The target is the bacterial ribonuclease VapC.

Target sequence: MKYLLDTNVLVDYLRKNVRINEDVLESGAGISILTQGELYYGAFKSKAPEVNLVLIDDMISEYGFPVIDIDDKAVLEYARVKANLEEKGKRLEDLDLLIAASALSIKLTLVTRNVKHFERIKGLKLLRV

Starting nanobody, numbered sequentially along the chain: QVQLVESGGGLVQAGGSLRLSCAASGSTDGLQVTGWYRQAPGKERELVAAIRRSGSTTYYADSVKGRFTISRDNAKNTVYLQMNSLKPEDTAVYYCAAMEVLSTFHYWGQGTQVTVSS

The predicted pose of the binder on its target:
Amino acid sequence: MKYLLDTNVLVDYLRKNVRINEDVLESGAGISILTQGELYYGAFKSKAPEVNLVLIDDMISEYGFPVIDIDDKAVLEYARVKANLEEKGKRLEDLDLLIAASALSIKLTLVTRNVKHFERIKGLKLLRV
Amino acid sequence: QVQLVESGGGLVQAGGSLRLSCAASGSTDGLQVTGWYRQAPGKERELVAAIRRSGSTTYYADSVKGRFTISRDNAKNTVYLQMNSLKPEDTAVYYCAAMEVLSTFHYWGQGTQVTVSS
């Protein structure tokens, strides 16, 4: 597994059928449990939560995405990255930091539309989509 | 500027079948989910079935599983609800609805009456 897919990549697939890059899928791609949570949050905000929950779960099952838990190694990376960014007078939302830290902890490349958002994190590999 | 038009409603005896159609027109490019709701007199509107534009994902309410089948014909921009083994409790106005995935917007048809006599 080489890639961690950010929430916006999955939203684009679900809402607009924007295909996930075939090379990314063939190399192995997963999602953070926090990204799964963000998608579920979106479903509960919709007018048809029951339909949207099924759509999310079917996508995860259809692609066979591993869902990556937040473990002790990820929280250590989160703490390191957060402290480093604050020392430089920079901030990111904690949810984004935890997703990035998960990718760092297991050496995954984060696939996102917003490279400028994550590029300030030292050592994080990014793939723009 | 999306218009949804239902057809196929009517009167049927219990145990019978009906097929509802929902034809969509206008700016439908962003609509990834189409579904059927129903509302019986004095009750809240309930989701009955839904289908993704690709056809890959369907949803059914527990009360209709095994009896109703949702399908779509993308060439005709039309969604169908095949209703088999109909029961008097299926009596309702059936509404077609369409939405973007993970959205607060719904587009609605005018409704078609389904009446199941015992």

All structures and binding outcomes here are computational estimates, and none has been measured.

## Variant 1: L102H

Problem: In the binder's CDR3 loop, L102 rests against target G42, A43 and N52, and its backbone hydrogen-bonds to N52. What does L102H do?

Solution: Computed binding goes down sharply, and the starting design remains the parent sequence. No reliable pose emerges, but histidine may be too polar for this site.

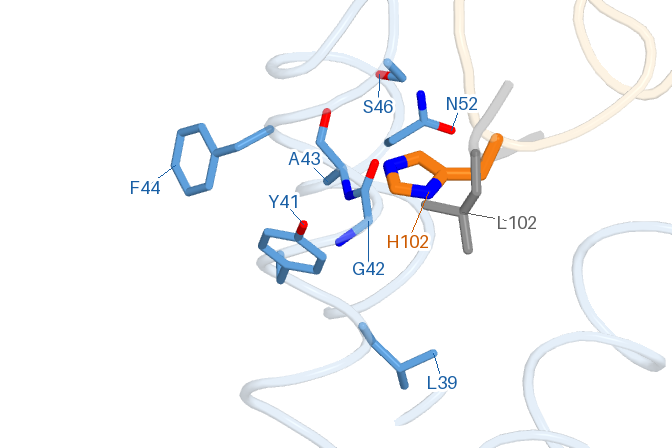
L102H laid onto the parent's pose near target G42, A43 and N52, with the old side chain gray, the new one orange and target residues blue. Here and below, any dashes link polar atoms that lie close in one sampled model; some don't hold up in repeat predictions, and the text doesn't count them.

## Variant 2: L102E

Problem: L102E puts a negative charge where leucine meets target G42, A43 and N52. How does it fare?

Solution: It ranks far worse and cannot be placed with confidence. Burying a carboxylate here probably costs more in lost hydration than it returns.

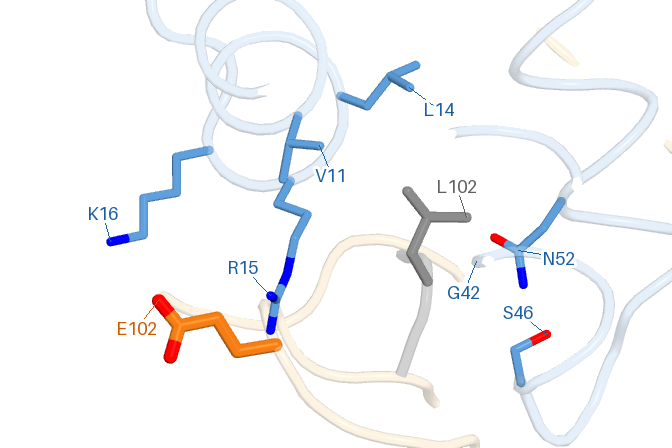
L102E laid onto the parent's pose near target L14, R15, G42 and N52.

## Variant 3: Y59R, E100N, L102S

Problem: Binder Y59 touches target E50 and V51, E100 forms a salt bridge with target R15, and L102 meets target G42, A43 and N52. What follows from Y59R, E100N and L102S together?

Solution: The variant is a much poorer predicted binder, with an uncertain pose. Losing the ring, the charge or the hydrophobic leucine could each contribute.

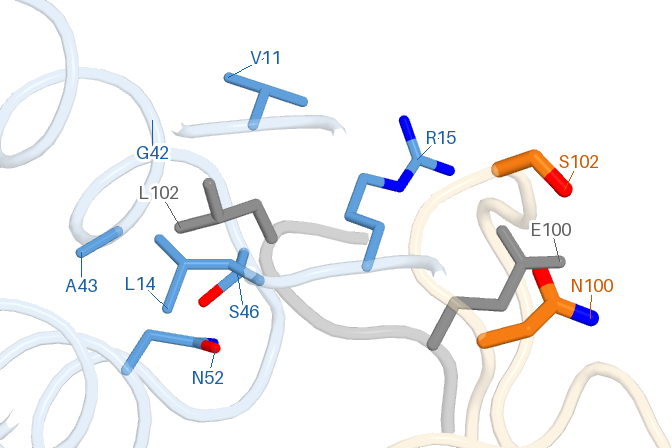
L102S and E100N laid onto the parent's pose near target R15, G42 and N52.

## Variant 4: V101D

Problem: Binder V101 lies against target L14, R15 and L55, with a backbone hydrogen bond to R15. How does V101D compare?

Solution: The predicted effect is strongly negative, and no dependable pose results. Despite the nearby arginine, aspartate probably suits the two leucines poorly.

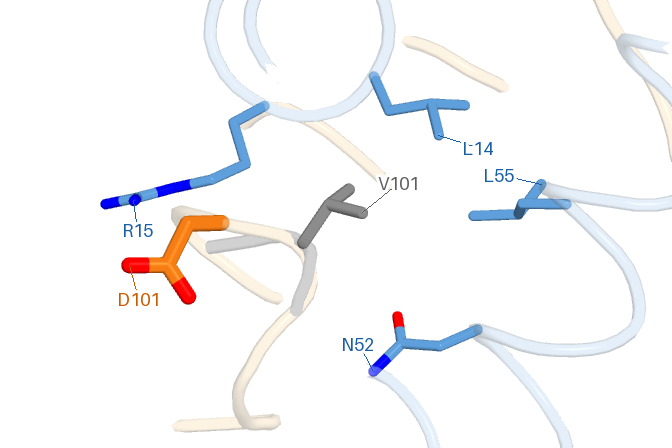
V101D beside target L14, R15 and L55.

## Variant 5: L102F

Problem: L102F brings an aromatic ring to leucine's place against target G42, A43 and N52. What happens?

Solution: Computed binding goes up, and L102F joins the parent sequence. F102 keeps the old contacts and backbone hydrogen bond while also reaching target L14, R15, L39 and I56. It seems to fill a largely nonpolar pocket more completely.

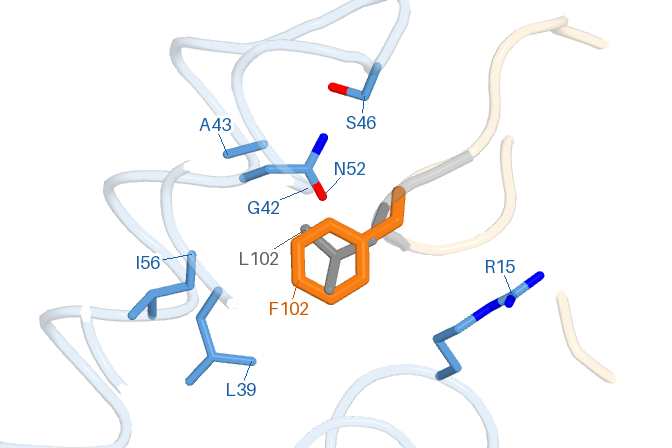
L102F among target R15, L39, G42, A43, N52 and I56.

## Variant 6: V101P

Problem: V101P restricts the CDR3 backbone where valine touches target L14, R15 and L55. Which way does the prediction move?

Solution: The variant ranks worse. Proline retains valine's contacts, and binder M99 gains contact with target A48 and V51. Binder R52 now leans on target Y13 but loses its hydrogen bond to the target's L14 backbone. That loss may matter, though these mixed changes offer no clear explanation.

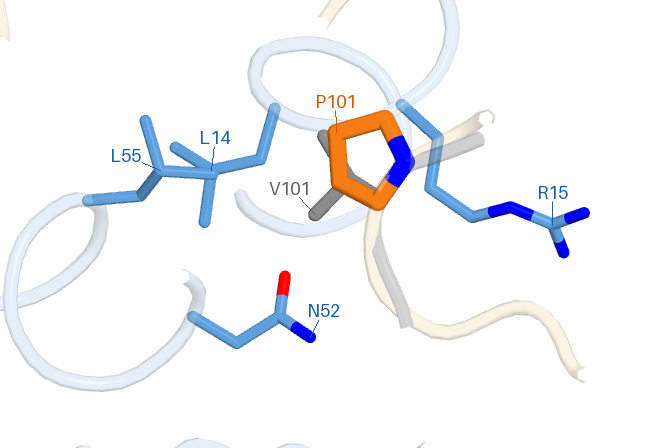
V101P beside target L14, R15 and L55.

## Variant 7: V101P, F102Y

Problem: Binder V101 adjoins target L14, R15 and L55, while F102 reaches target L39 and I56. What if V101P accompanies F102Y?

Solution: A much weaker binder is expected, with no trustworthy pose. Tyrosine's hydroxyl may lack a partner in the pocket, although proline could share responsibility.

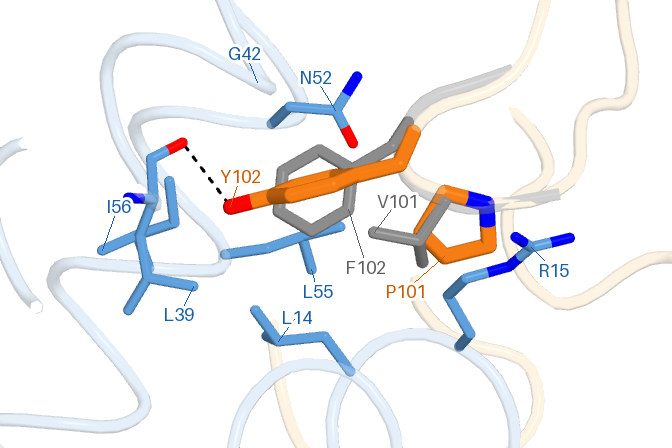
F102Y and V101P near target L14, L39, L55 and I56.

## Variant 8: V101A, F102W

Problem: V101A shrinks the side chain facing target L14, R15 and L55, while F102W enlarges the ring facing target L39 and I56. How does this trade work out?

Solution: Computed binding falls steeply, leaving the pose unresolved. Tryptophan may overfill the pocket, alanine may cover too little, or both.

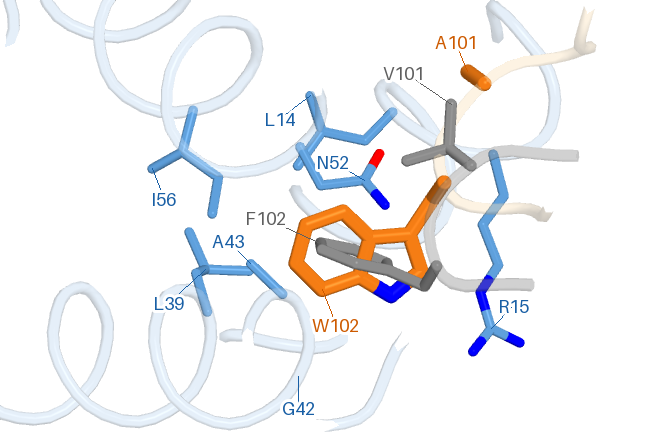
F102W and V101A near target L14, L39, G42 and I56.

## Variant 9: T57V, T104Q

Problem: In CDR2, T57 touches target V54 and L55 and hydrogen-bonds to D58. In CDR3, T104 only grazes target K45 and K47. What do T57V and T104Q do?

Solution: The pair ranks far worse and yields no reliable pose. Valine resembles threonine in shape but lacks its hydroxyl, so losing the bond to D58 is a plausible cause. T104Q may also contribute.

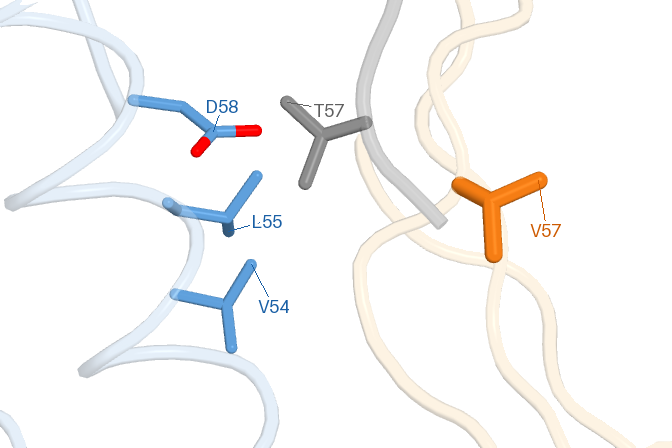
T57V laid onto the parent's pose near target V54, L55 and D58.

## Variant 10: Q32E, R52T

Problem: In CDR1, Q32 skims target L14, R15 and N17. In CDR2, R52 touches target L55 and hydrogen-bonds to the backbone of Y13 and L14. What comes of Q32E with R52T?

Solution: This is a better predicted binder, and both substitutions carry forward. E32 meets target K16, and T52 retains contact with L55. Binder F102 exchanges target R15 for V11, and E100 loses its salt bridge. A more negative binder may suit target R15 and K16, but neither substitution is tested alone.

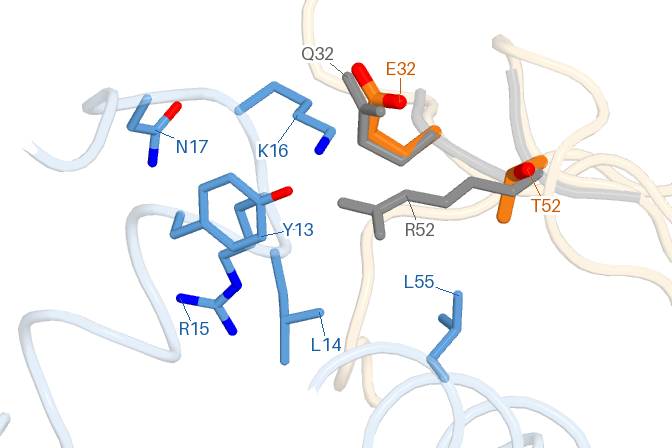
R52T and Q32E near target Y13, L14, K16 and L55.

## Variant 11: E32W, H106I

Problem: Binder E32 touches target K16, and H106 in CDR3 touches target K47. How do the hydrophobic substitutions E32W and H106I fare?

Solution: Their predicted effect is large and negative. W32 contacts target N17 instead of K16, while I106 stays against K47. Removing an acid beside a lysine may hurt, though the two effects cannot be separated.

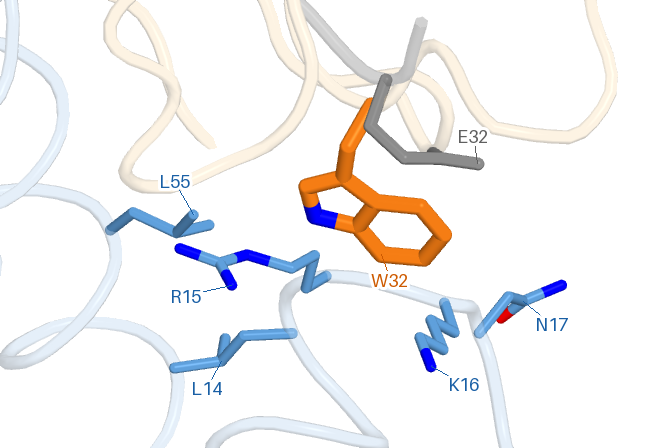
E32W near target R15, K16 and N17.

## Variant 12: M99F, V101P, H106M

Problem: Binder M99 brushes target A48, V101 meets target L14, R15 and L55, and H106 rests on target K47. What do M99F, V101P and H106M do together?

Solution: The variant is expected to be a stronger binder and becomes the parent sequence. F99 settles against A48, M106 spans K47 and A48, and binder E100 regains its salt bridge with R15. P101 keeps R15 and L55 but loses L14. Fuller coverage of A48 may help. Since proline alone ranks worse in an earlier parent, it may either depend on its neighbors or be offset by them.

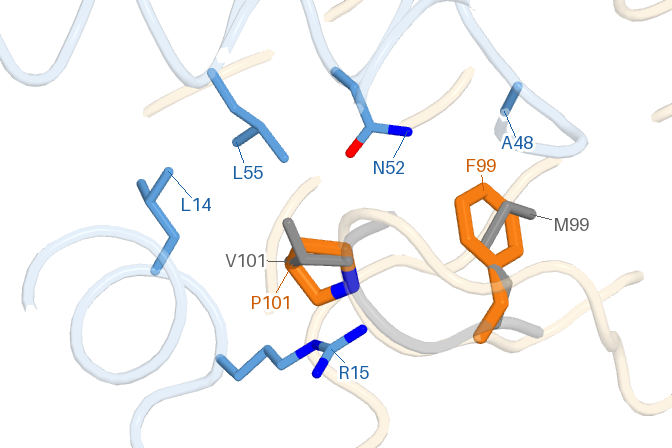
V101P and M99F near target R15, A48 and L55.

## Variant 13: T57Y

Problem: Binder T57 touches target V54 and L55 and hydrogen-bonds to D58. What happens when T57Y moves the hydroxyl onto a ring?

Solution: Computed binding goes down. Y57 lies against D58 and hydrogen-bonds to target E62, apparently reaching too far to preserve threonine's interactions.

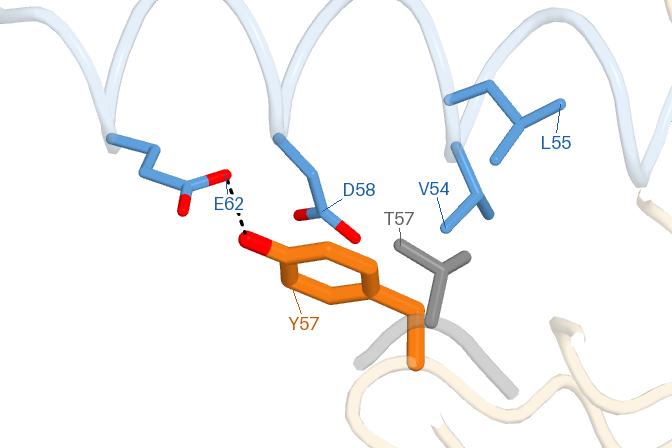
T57Y beside target V54, L55, D58 and E62.

## Variant 14: T57S, F99L

Problem: T57S removes a methyl group beside target V54, L55 and D58, and F99L replaces the ring on target A48. What is the effect?

Solution: The result is a poorer predicted binder. S57 still hydrogen-bonds to D58 but loses V54 and L55, while L99 keeps A48. Threonine's methyl may therefore matter alongside its hydroxyl, although F99L could also carry a cost.

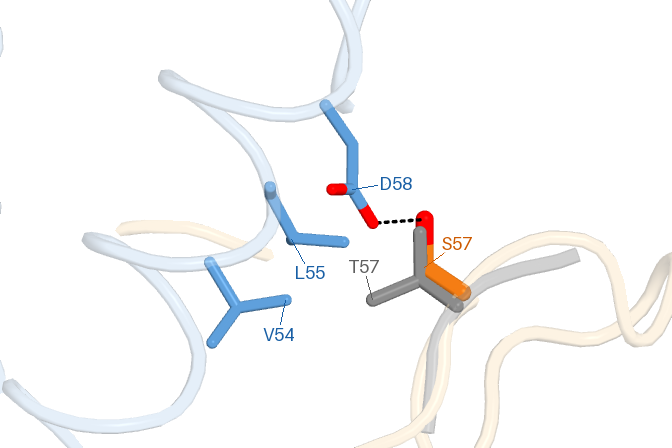
T57S beside target V54, L55 and D58.

## Variant 15: S56A

Problem: In CDR2, S56 makes only glancing contact with target D58. What does S56A change?

Solution: Computed binding is essentially unchanged, and the parent sequence stays. Alanine is just as peripheral, suggesting that this hydroxyl contributes little.

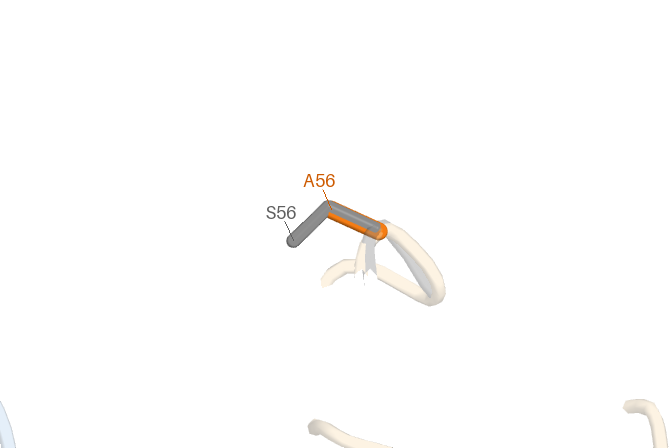
S56A, with no target residue near enough to draw.

## Variant 16: F105Y

Problem: F105Y adds a hydroxyl to a CDR3 ring that grazes target K47. How does it rank?

Solution: It ranks about level and is not kept. Y105 also hardly reaches K47, so its hydroxyl probably stays in water.

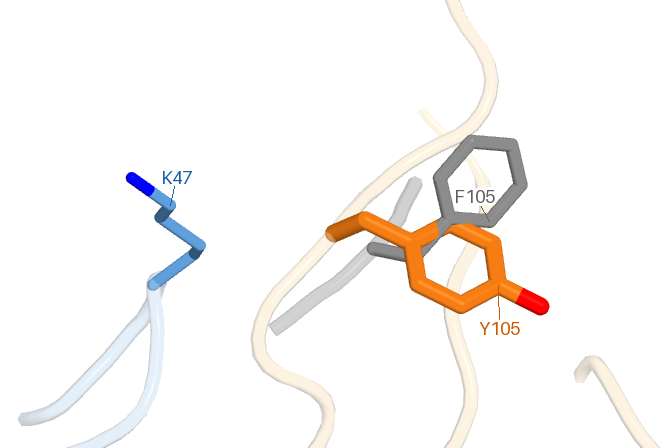
F105Y near target K47.

## Variant 17: T57W, F102T, M106E

Problem: Binder T57 engages target V54, L55 and D58, F102 fills the pocket by target G42 and I56, and M106 covers target K47 and A48. What about T57W, F102T and M106E?

Solution: A far weaker binder is predicted, without a credible pose. Underfilling the pocket and losing threonine's fit at 57 are likely costs, and the role of M106E is unknown.

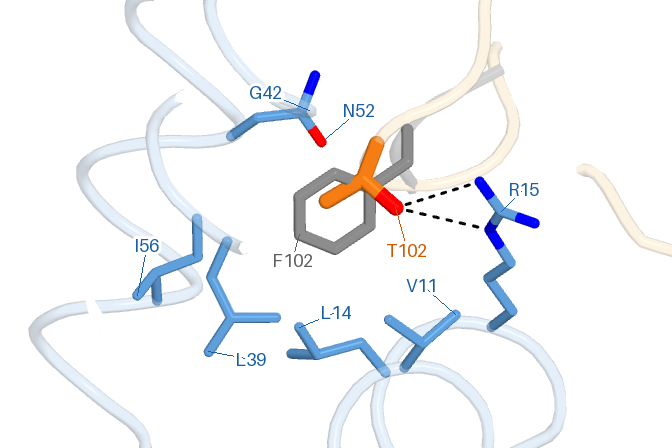
F102T among target V11, L14, G42, N52 and I56.

## Variant 18: E100Q, P101V, F102L

Problem: Binder E100 pairs with target R15, P101 touches target R15 and L55, and F102 occupies the pocket. Where do E100Q, P101V and F102L lead?

Solution: The predicted effect is roughly neutral, so the parent sequence stands. Q100 hydrogen-bonds to the R15 backbone, and V101 regains target L14. L102 loses target L14 and I56 but adds a backbone hydrogen bond to R15, while binder T57 loses target V54. Gains and losses may cancel.

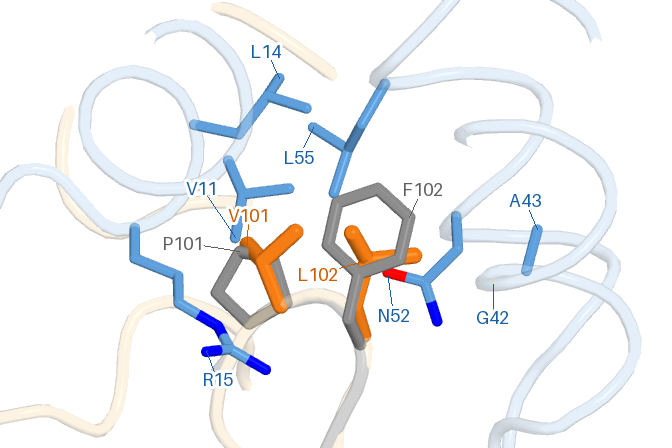
F102L and P101V near target V11, L14, R15, N52 and L55.

## The resulting design

Variant 12 is the best overall, carrying Q32E, R52T, M99F, V101P, L102F and H106M. It ranks far better than the start, and its interface is predicted with moderate confidence.

Final sequence: QVQLVESGGGLVQAGGSLRLSCAASGSTDGLEVTGWYRQAPGKERELVAAITRSGSTTYYADSVKGRFTISRDNAKNTVYLQMNSLKPEDTAVYYCAAFEPFSTFMYWGQGTQVTVSS

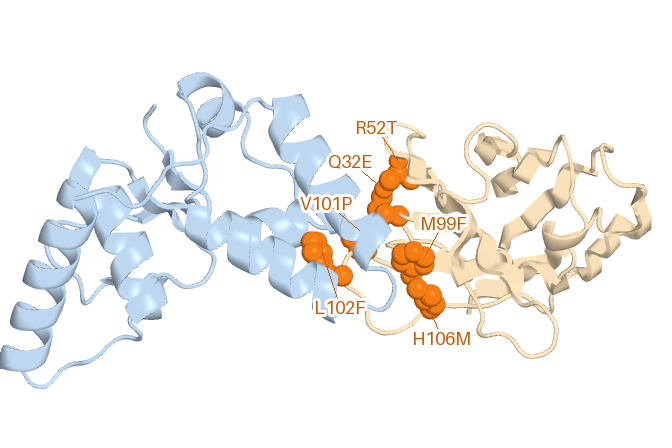
The final complex, with the target pale blue, the binder pale orange and side chains that differ from the start as orange spheres.

The predictions favor a hydrophobic anchor at binder position 102, among target V11, L14, G42, A43, N52 and I56. Phenylalanine beats leucine in the direct comparison. They also favor valine or, in some combinations, proline at 101, and threonine at 57, which both touches target V54 and L55 and hydrogen-bonds to D58. The backbones of binder residues 101 to 103 add hydrogen bonds to target R15, N52 and K47.

Combined substitutions suggest an acid at binder position 32 near target K16, a small neutral residue at binder position 52, and nonpolar side chains at 99 and 106 over target A48. The salt bridge from binder E100 appears replaceable, and positions 56 and 105 tolerate conservative changes. The predictions argue against polar or charged residues at 102 and aspartate at 101 and, less directly, against enlarging F102 or replacing T57.